The starting design is an antibody Fv against the N-terminal domain of a bacterial ATP synthase F1 delta/epsilon subunit. Residues are numbered sequentially along each chain, and antibody positions are labelled heavy or light.

Target: MAVTFHLEILTPNGSELDEQVVSIVAPGELGYLGVLANHAPLITTLSIGDLKVTFEGNREKHYRITGGILKVARNEAVLLTESIEESGE

Starting design: VH: EVQLVESGGGLVQPGGSLRLSCAASGFTGRHYVTHWVRQAPGKGLEWVASIIVDYGVAYYADSVKGRFTISADTSKNTAYLQMNSLRAEDTAVYYCARIAVVFPDKLRLKDTYWGQGTLVTVSS VL: DIQMTQSPSSLSASVGDRVTITCRASQSVSNKLAWYQQKPGKAPKLLIYSASKLASGVPSRFSGSRSGTDFTLTISSLQPEDFATYYCQQTLRAPFTFGQGTKVEIK

All the structures here are computed and every effect is a prediction, with nothing measured.

The Fv sits around the target's P12-N13-G14 loop, which meets heavy V33, H35, I99 and K110 and light T91 and F96. In CDR-H2, heavy I52 and Y55 cover a hydrophobic strand surface formed by target L10, V78 and L80, while heavy Y59 lies against target P12 and E82. CDR-L3 hydrogen bonds to the backbone at target E82 and S83. At the edges, heavy R30 and light K32 form salt bridges with target E8 and E16, respectively.

Once heavy Y55W is made, the predicted interaction is badly undermined. The tyrosine rests on target L10, V78 and L80, whereas the tryptophan design cannot be placed reliably on the target. The larger ring may not fit this surface. The starting design remains the running best.

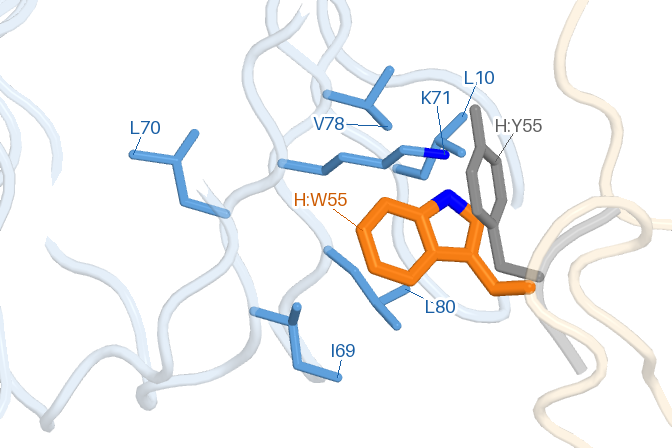
Heavy Y55W near target L10, V78 and L80, with the old side chain gray, the new one orange and target residues blue. The close-ups each come from a single predicted structure, whose polar contacts are dashed; a bond that most other predictions lack is treated as absent in the text.

For light A94T, the prediction is an improvement. This CDR-L3 position keeps its backbone hydrogen bond to target E82 and adds one through the threonine side chain, although heavy I52 loses touch with target L80. A small hydroxyl-bearing residue plausibly suits the neighbouring glutamate. This becomes the running best.

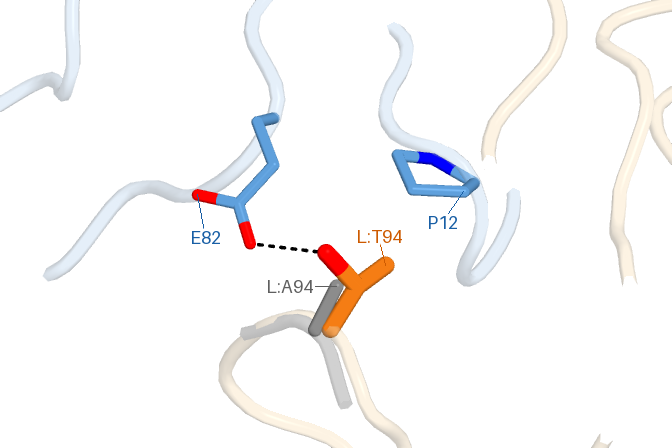
Light A94T with target P12 and E82.

The computed verdict on heavy I52T is greatly reduced binding. Isoleucine nestles against target L10, T11 and P12, and with threonine the complex is too uncertain to interpret. A shorter, more polar side chain probably covers this largely nonpolar spot poorly.

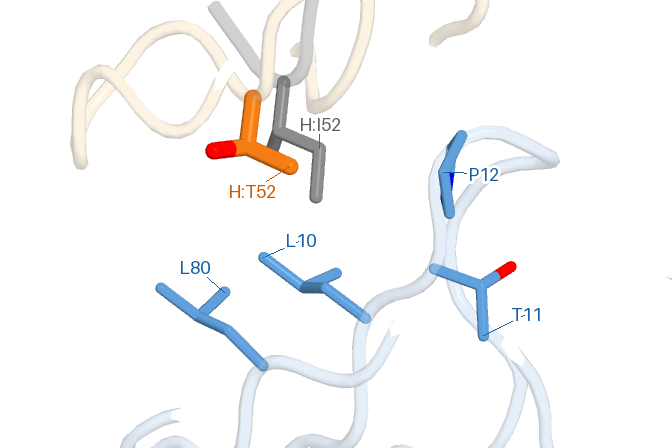
Heavy I52T with target L10, T11, P12 and L80.

Predicted affinity following heavy Y59M turns out far lower. The tyrosine lies across target P12 and E82, while methionine yields no dependable binding arrangement. Aromatic rings pair well with proline, and a flexible chain may be a poor substitute.

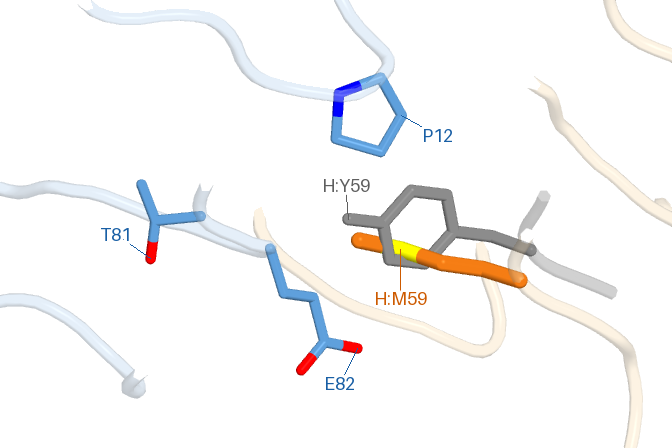
Heavy Y59M with target P12, T81 and E82.

The light F96H variant is expected to bind much more tightly than the running best. Both rings contact target P12 and N13, but with histidine present, nearby light T91 gains a hydrogen bond to N13. A smaller, polar ring may accommodate the asparagine better while still covering the proline. The edit is carried forward alongside light A94T.

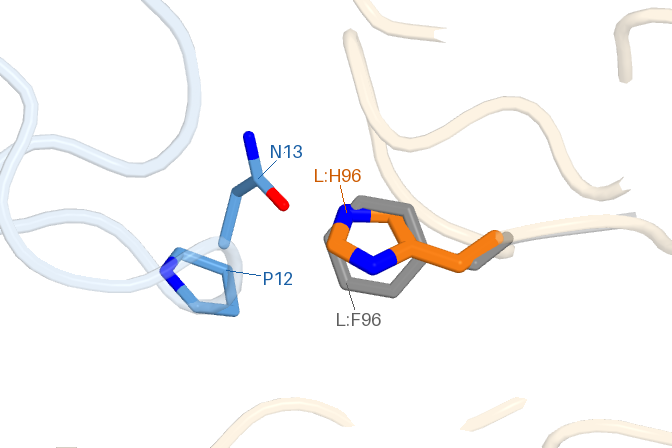
Light F96H with target P12 and N13.

Following heavy P104E with light T91V, modelled binding is essentially unaltered. Heavy 104 has no lasting target contact as either residue. Light V91 still touches target N13 but cannot make the threonine's hydrogen bond. Meanwhile, heavy R30 and Y32 engage target E8 as heavy H31 lets go of E8 and L10. These changes could offset one another, but the hydrogen bond looks dispensable here, so it may not be the whole explanation for light F96H. Neither edit is kept.

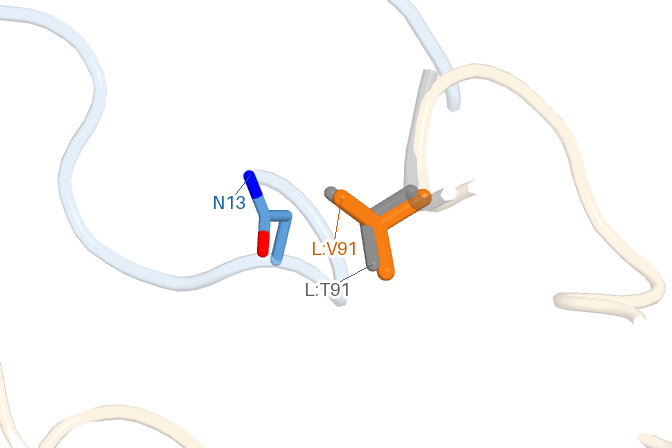
Light T91V with target N13.

With heavy V33Y/R108W in place, the predicted interaction is severely weakened. Heavy V33 sits against target P12, and heavy R108 hydrogen bonds to target S15 and pairs with D18. The edited design has no trustworthy placement. Crowding near the proline or loss of the charge pair could be responsible, and this design cannot separate them.

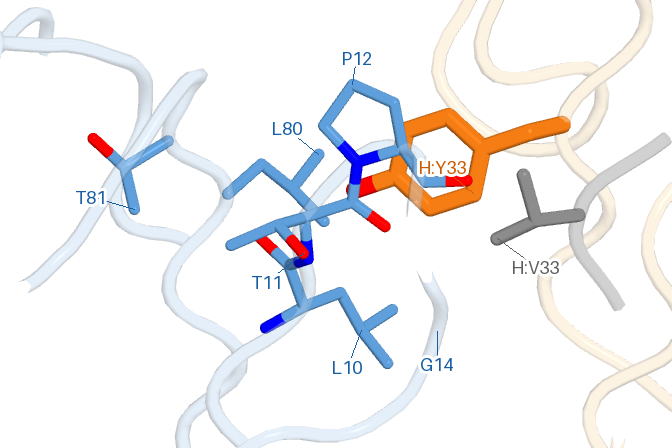
Heavy V33Y with target L10, T11, P12, G14, L80 and T81.

Heavy T34D/I99T comes out as a predicted improvement. Heavy 34 makes no sustained target contact before or after. At heavy 99 in CDR-H3, the isoleucine's contact with target N13 and G14 dwindles to a graze, while heavy H31 picks up target S15. The contacts do not really explain the gain, and neither edit can be credited alone. Both join the running best.

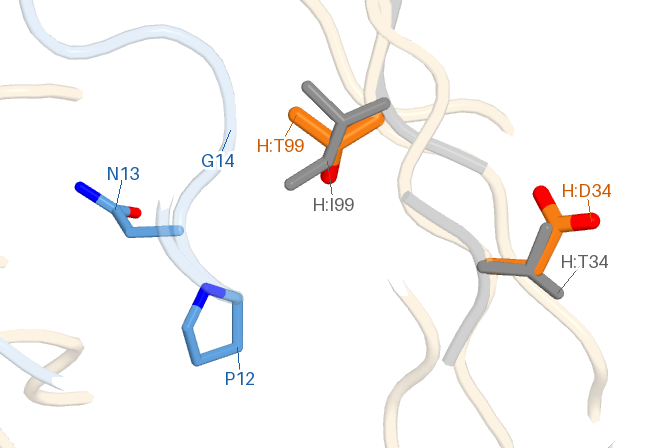
Heavy I99T and T34D with target P12, N13 and G14.

The verdict on light T94V is about the same predicted binding. Valine loses the side-chain hydrogen bond to target E82 but keeps the backbone bond and the close contact. That suggests threonine's advantage over alanine owes more to its branched shape than to its hydroxyl. Threonine stays.

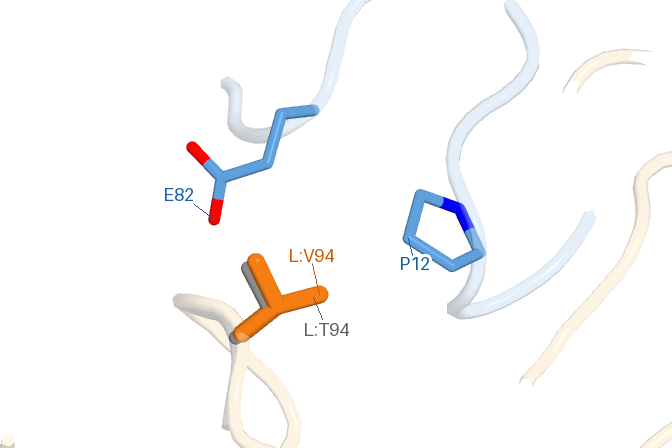
Light T94V with target P12 and E82.

Computed affinity after heavy I52N is far lower. Isoleucine sits firmly against target L10 and T11, whereas asparagine only brushes L10, T11 and L80. Together with heavy I52T, this points to a need for hydrophobic bulk here.

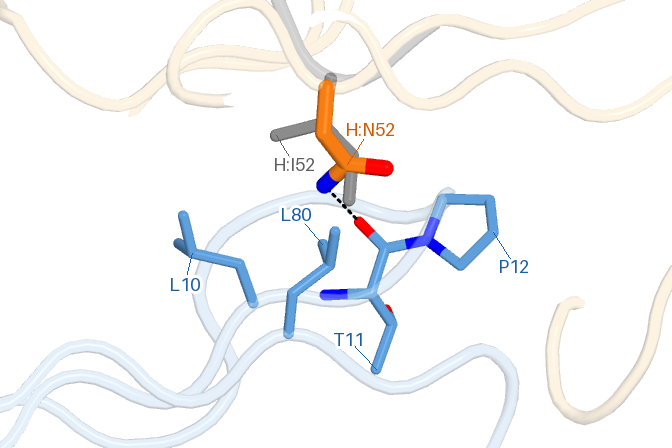
Heavy I52N with target L10, T11, P12 and L80.

The heavy H35R/Y55S variant should, by prediction, bind far less tightly than the running best. Heavy H35 by now only skims target P12, and arginine reaches the backbone of N13 with a hydrogen bond. Serine at heavy 55, however, gives up target L10 and V78 and scarcely reaches L80. CDR-H1 also rearranges, with heavy Y32 and V33 gaining contacts as H31 leaves target E8 and L10. Uncovering the hydrophobic patch is a likely cost, though the arginine may contribute too.

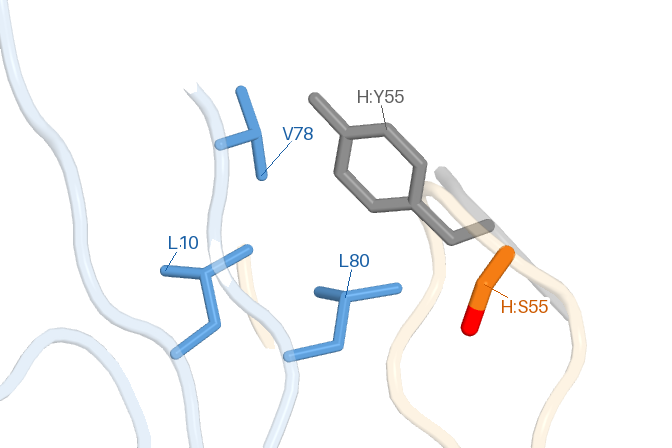
Heavy Y55S with target L10, V78 and L80.

After light L92F, predicted binding is little changed. Either residue makes a backbone hydrogen bond to target S83 and leans on E85. Light R93 trades its salt bridge with E85 for a hydrogen bond to S83, and light H96 loses contact with target N13. The position seems to tolerate a larger side chain without profiting from it, and leucine stays.

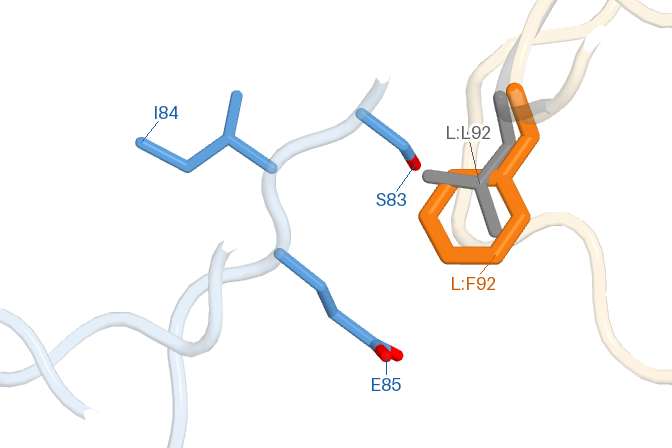
Light L92F with target S83, I84 and E85.

Once heavy Y59K and light S30G are made, the modelled interaction is greatly undermined. Lysine still touches target P12 and E82 and adds a salt bridge to E82, while light 30 loses only a faint contact with target E85. The binder shifts, pulling heavy H31 off target E8, L10 and S15 and bringing heavy R30 close to the like-charged target R74. Given heavy Y59M, losing the ring is the likelier cause, though the glycine is not tested alone.

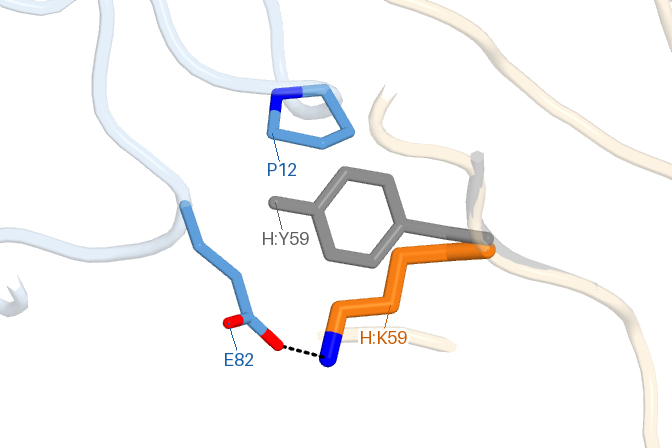
Heavy Y59K with target P12 and E82, the old binder laid onto the new pose.

In summary, heavy R30K with light L92F is a neutral change in predicted binding. Heavy R30 pairs with target D18 in the running best, and lysine preserves that salt bridge. The light chain contacts change just as they do with L92F alone, so either positive residue appears adequate at heavy 30. Neither edit is adopted.

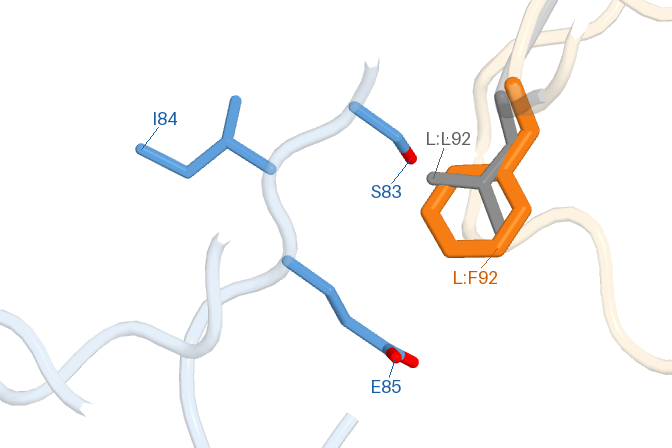
Light L92F with target S83, I84 and E85.

The modelled verdict on heavy Y59L is sharply reduced binding. Leucine touches target P12 and E82 just as tyrosine does, so the contacts alone do not account for the drop. With methionine and lysine also faring poorly, hydrophobicity or reach seems insufficient. Tyrosine's flat ring, or perhaps its hydroxyl, probably matters.

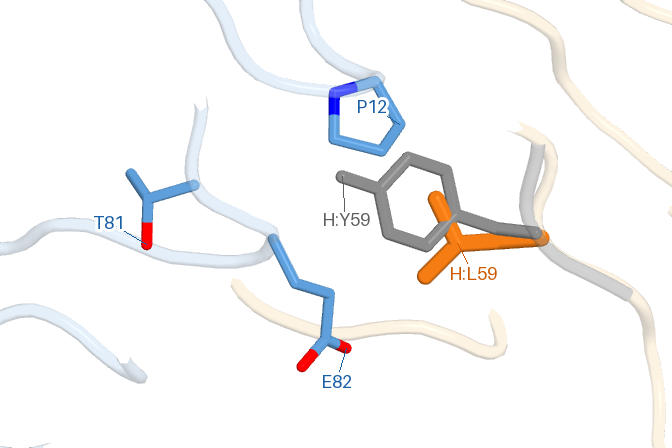
Heavy Y59L with target P12, T81 and E82.

Expected affinity following light K32Y/T94A turns out much lower. Light Y32 replaces the salt bridge to target E16 with simple contact and hydrogen bonds to the backbone of I84, while heavy K110 takes over pairing with E16. Light A94 retains only its backbone bond to target E82. CDR-L3 also loses the bond from light L92 to target S83 and the salt bridge from light R93 to E85. Alanine is already the less favored residue at light 94, so the tyrosine's share of the loss is unclear.

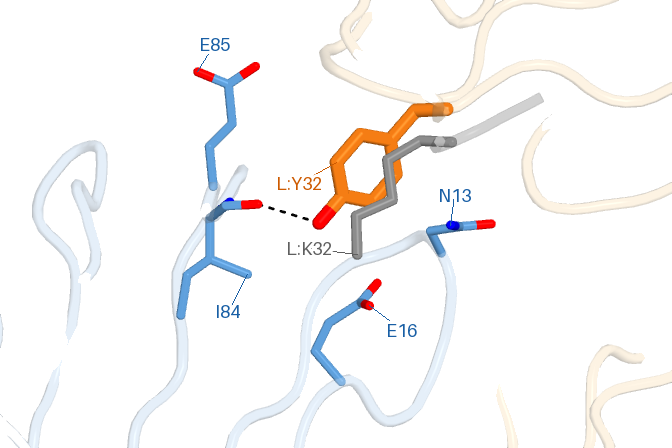
Light K32Y with target N13, E16, I84 and E85.

The heavy K110D variant is predicted to bind about as well as the running best. The lysine's hydrogen bond to the backbone of target N13 disappears, and aspartate hardly reaches S15. Heavy R108 gains a bond to the S15 backbone but loses its salt bridge with target D18. Tolerance of a charge reversal suggests these CDR-H3 contacts are adaptable. The edit is not retained.

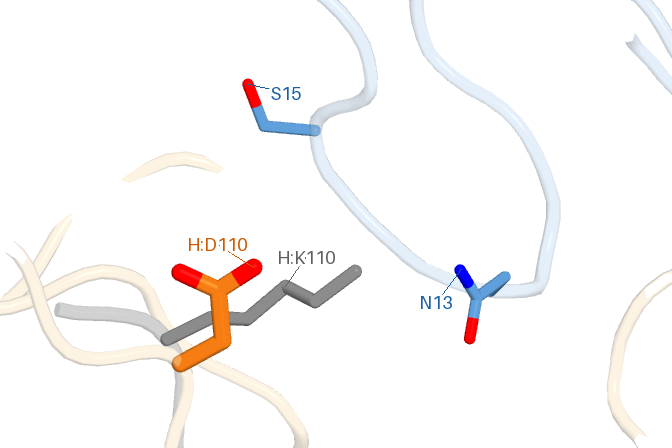
Heavy K110D with target N13 and S15.

The best design overall carries heavy T34D/I99T and light A94T/F96H. It has a confidently modelled interface and is predicted to bind far better than the start.

Final design: VH: EVQLVESGGGLVQPGGSLRLSCAASGFTGRHYVDHWVRQAPGKGLEWVASIIVDYGVAYYADSVKGRFTISADTSKNTAYLQMNSLRAEDTAVYYCARTAVVFPDKLRLKDTYWGQGTLVTVSS VL: DIQMTQSPSSLSASVGDRVTITCRASQSVSNKLAWYQQKPGKAPKLLIYSASKLASGVPSRFSGSRSGTDFTLTISSLQPEDFATYYCQQTLRTPHTFGQGTKVEIK

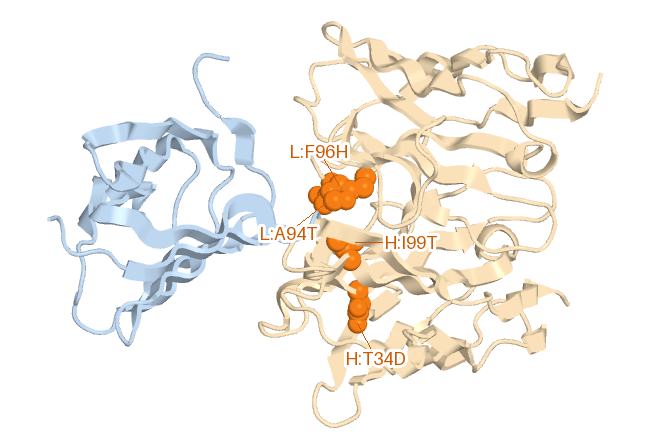
The final complex, with the target pale blue, the binder pale orange and side chains that differ from the start as orange spheres.

The predictions favor keeping CDR-H2 intact: hydrophobic isoleucine at heavy 52 against target L10 and T11, tyrosine at heavy 55 over L10, V78 and L80, and tyrosine at heavy 59 against P12 and E82. In CDR-L3 they favor histidine at light 96 beside target P12 and N13, and a small branched residue, threonine or valine, at light 94 beside E82. Heavy D34 and T99 are favored as a pair, for unclear reasons. There is more freedom at heavy 30, 104 and 110 and light 91 and 92.

They argue against polar replacements at heavy 52, tryptophan at heavy 55 and non-aromatic residues at heavy 59. Heavy V33, H35 and R108 and light K32 change only in combinations that fare poorly, so retaining them is the cautious choice. Overall, the modelled interface appears to reward a close fit around the proline loop and its neighbouring hydrophobic surface more than an extra salt bridge or hydrogen bond.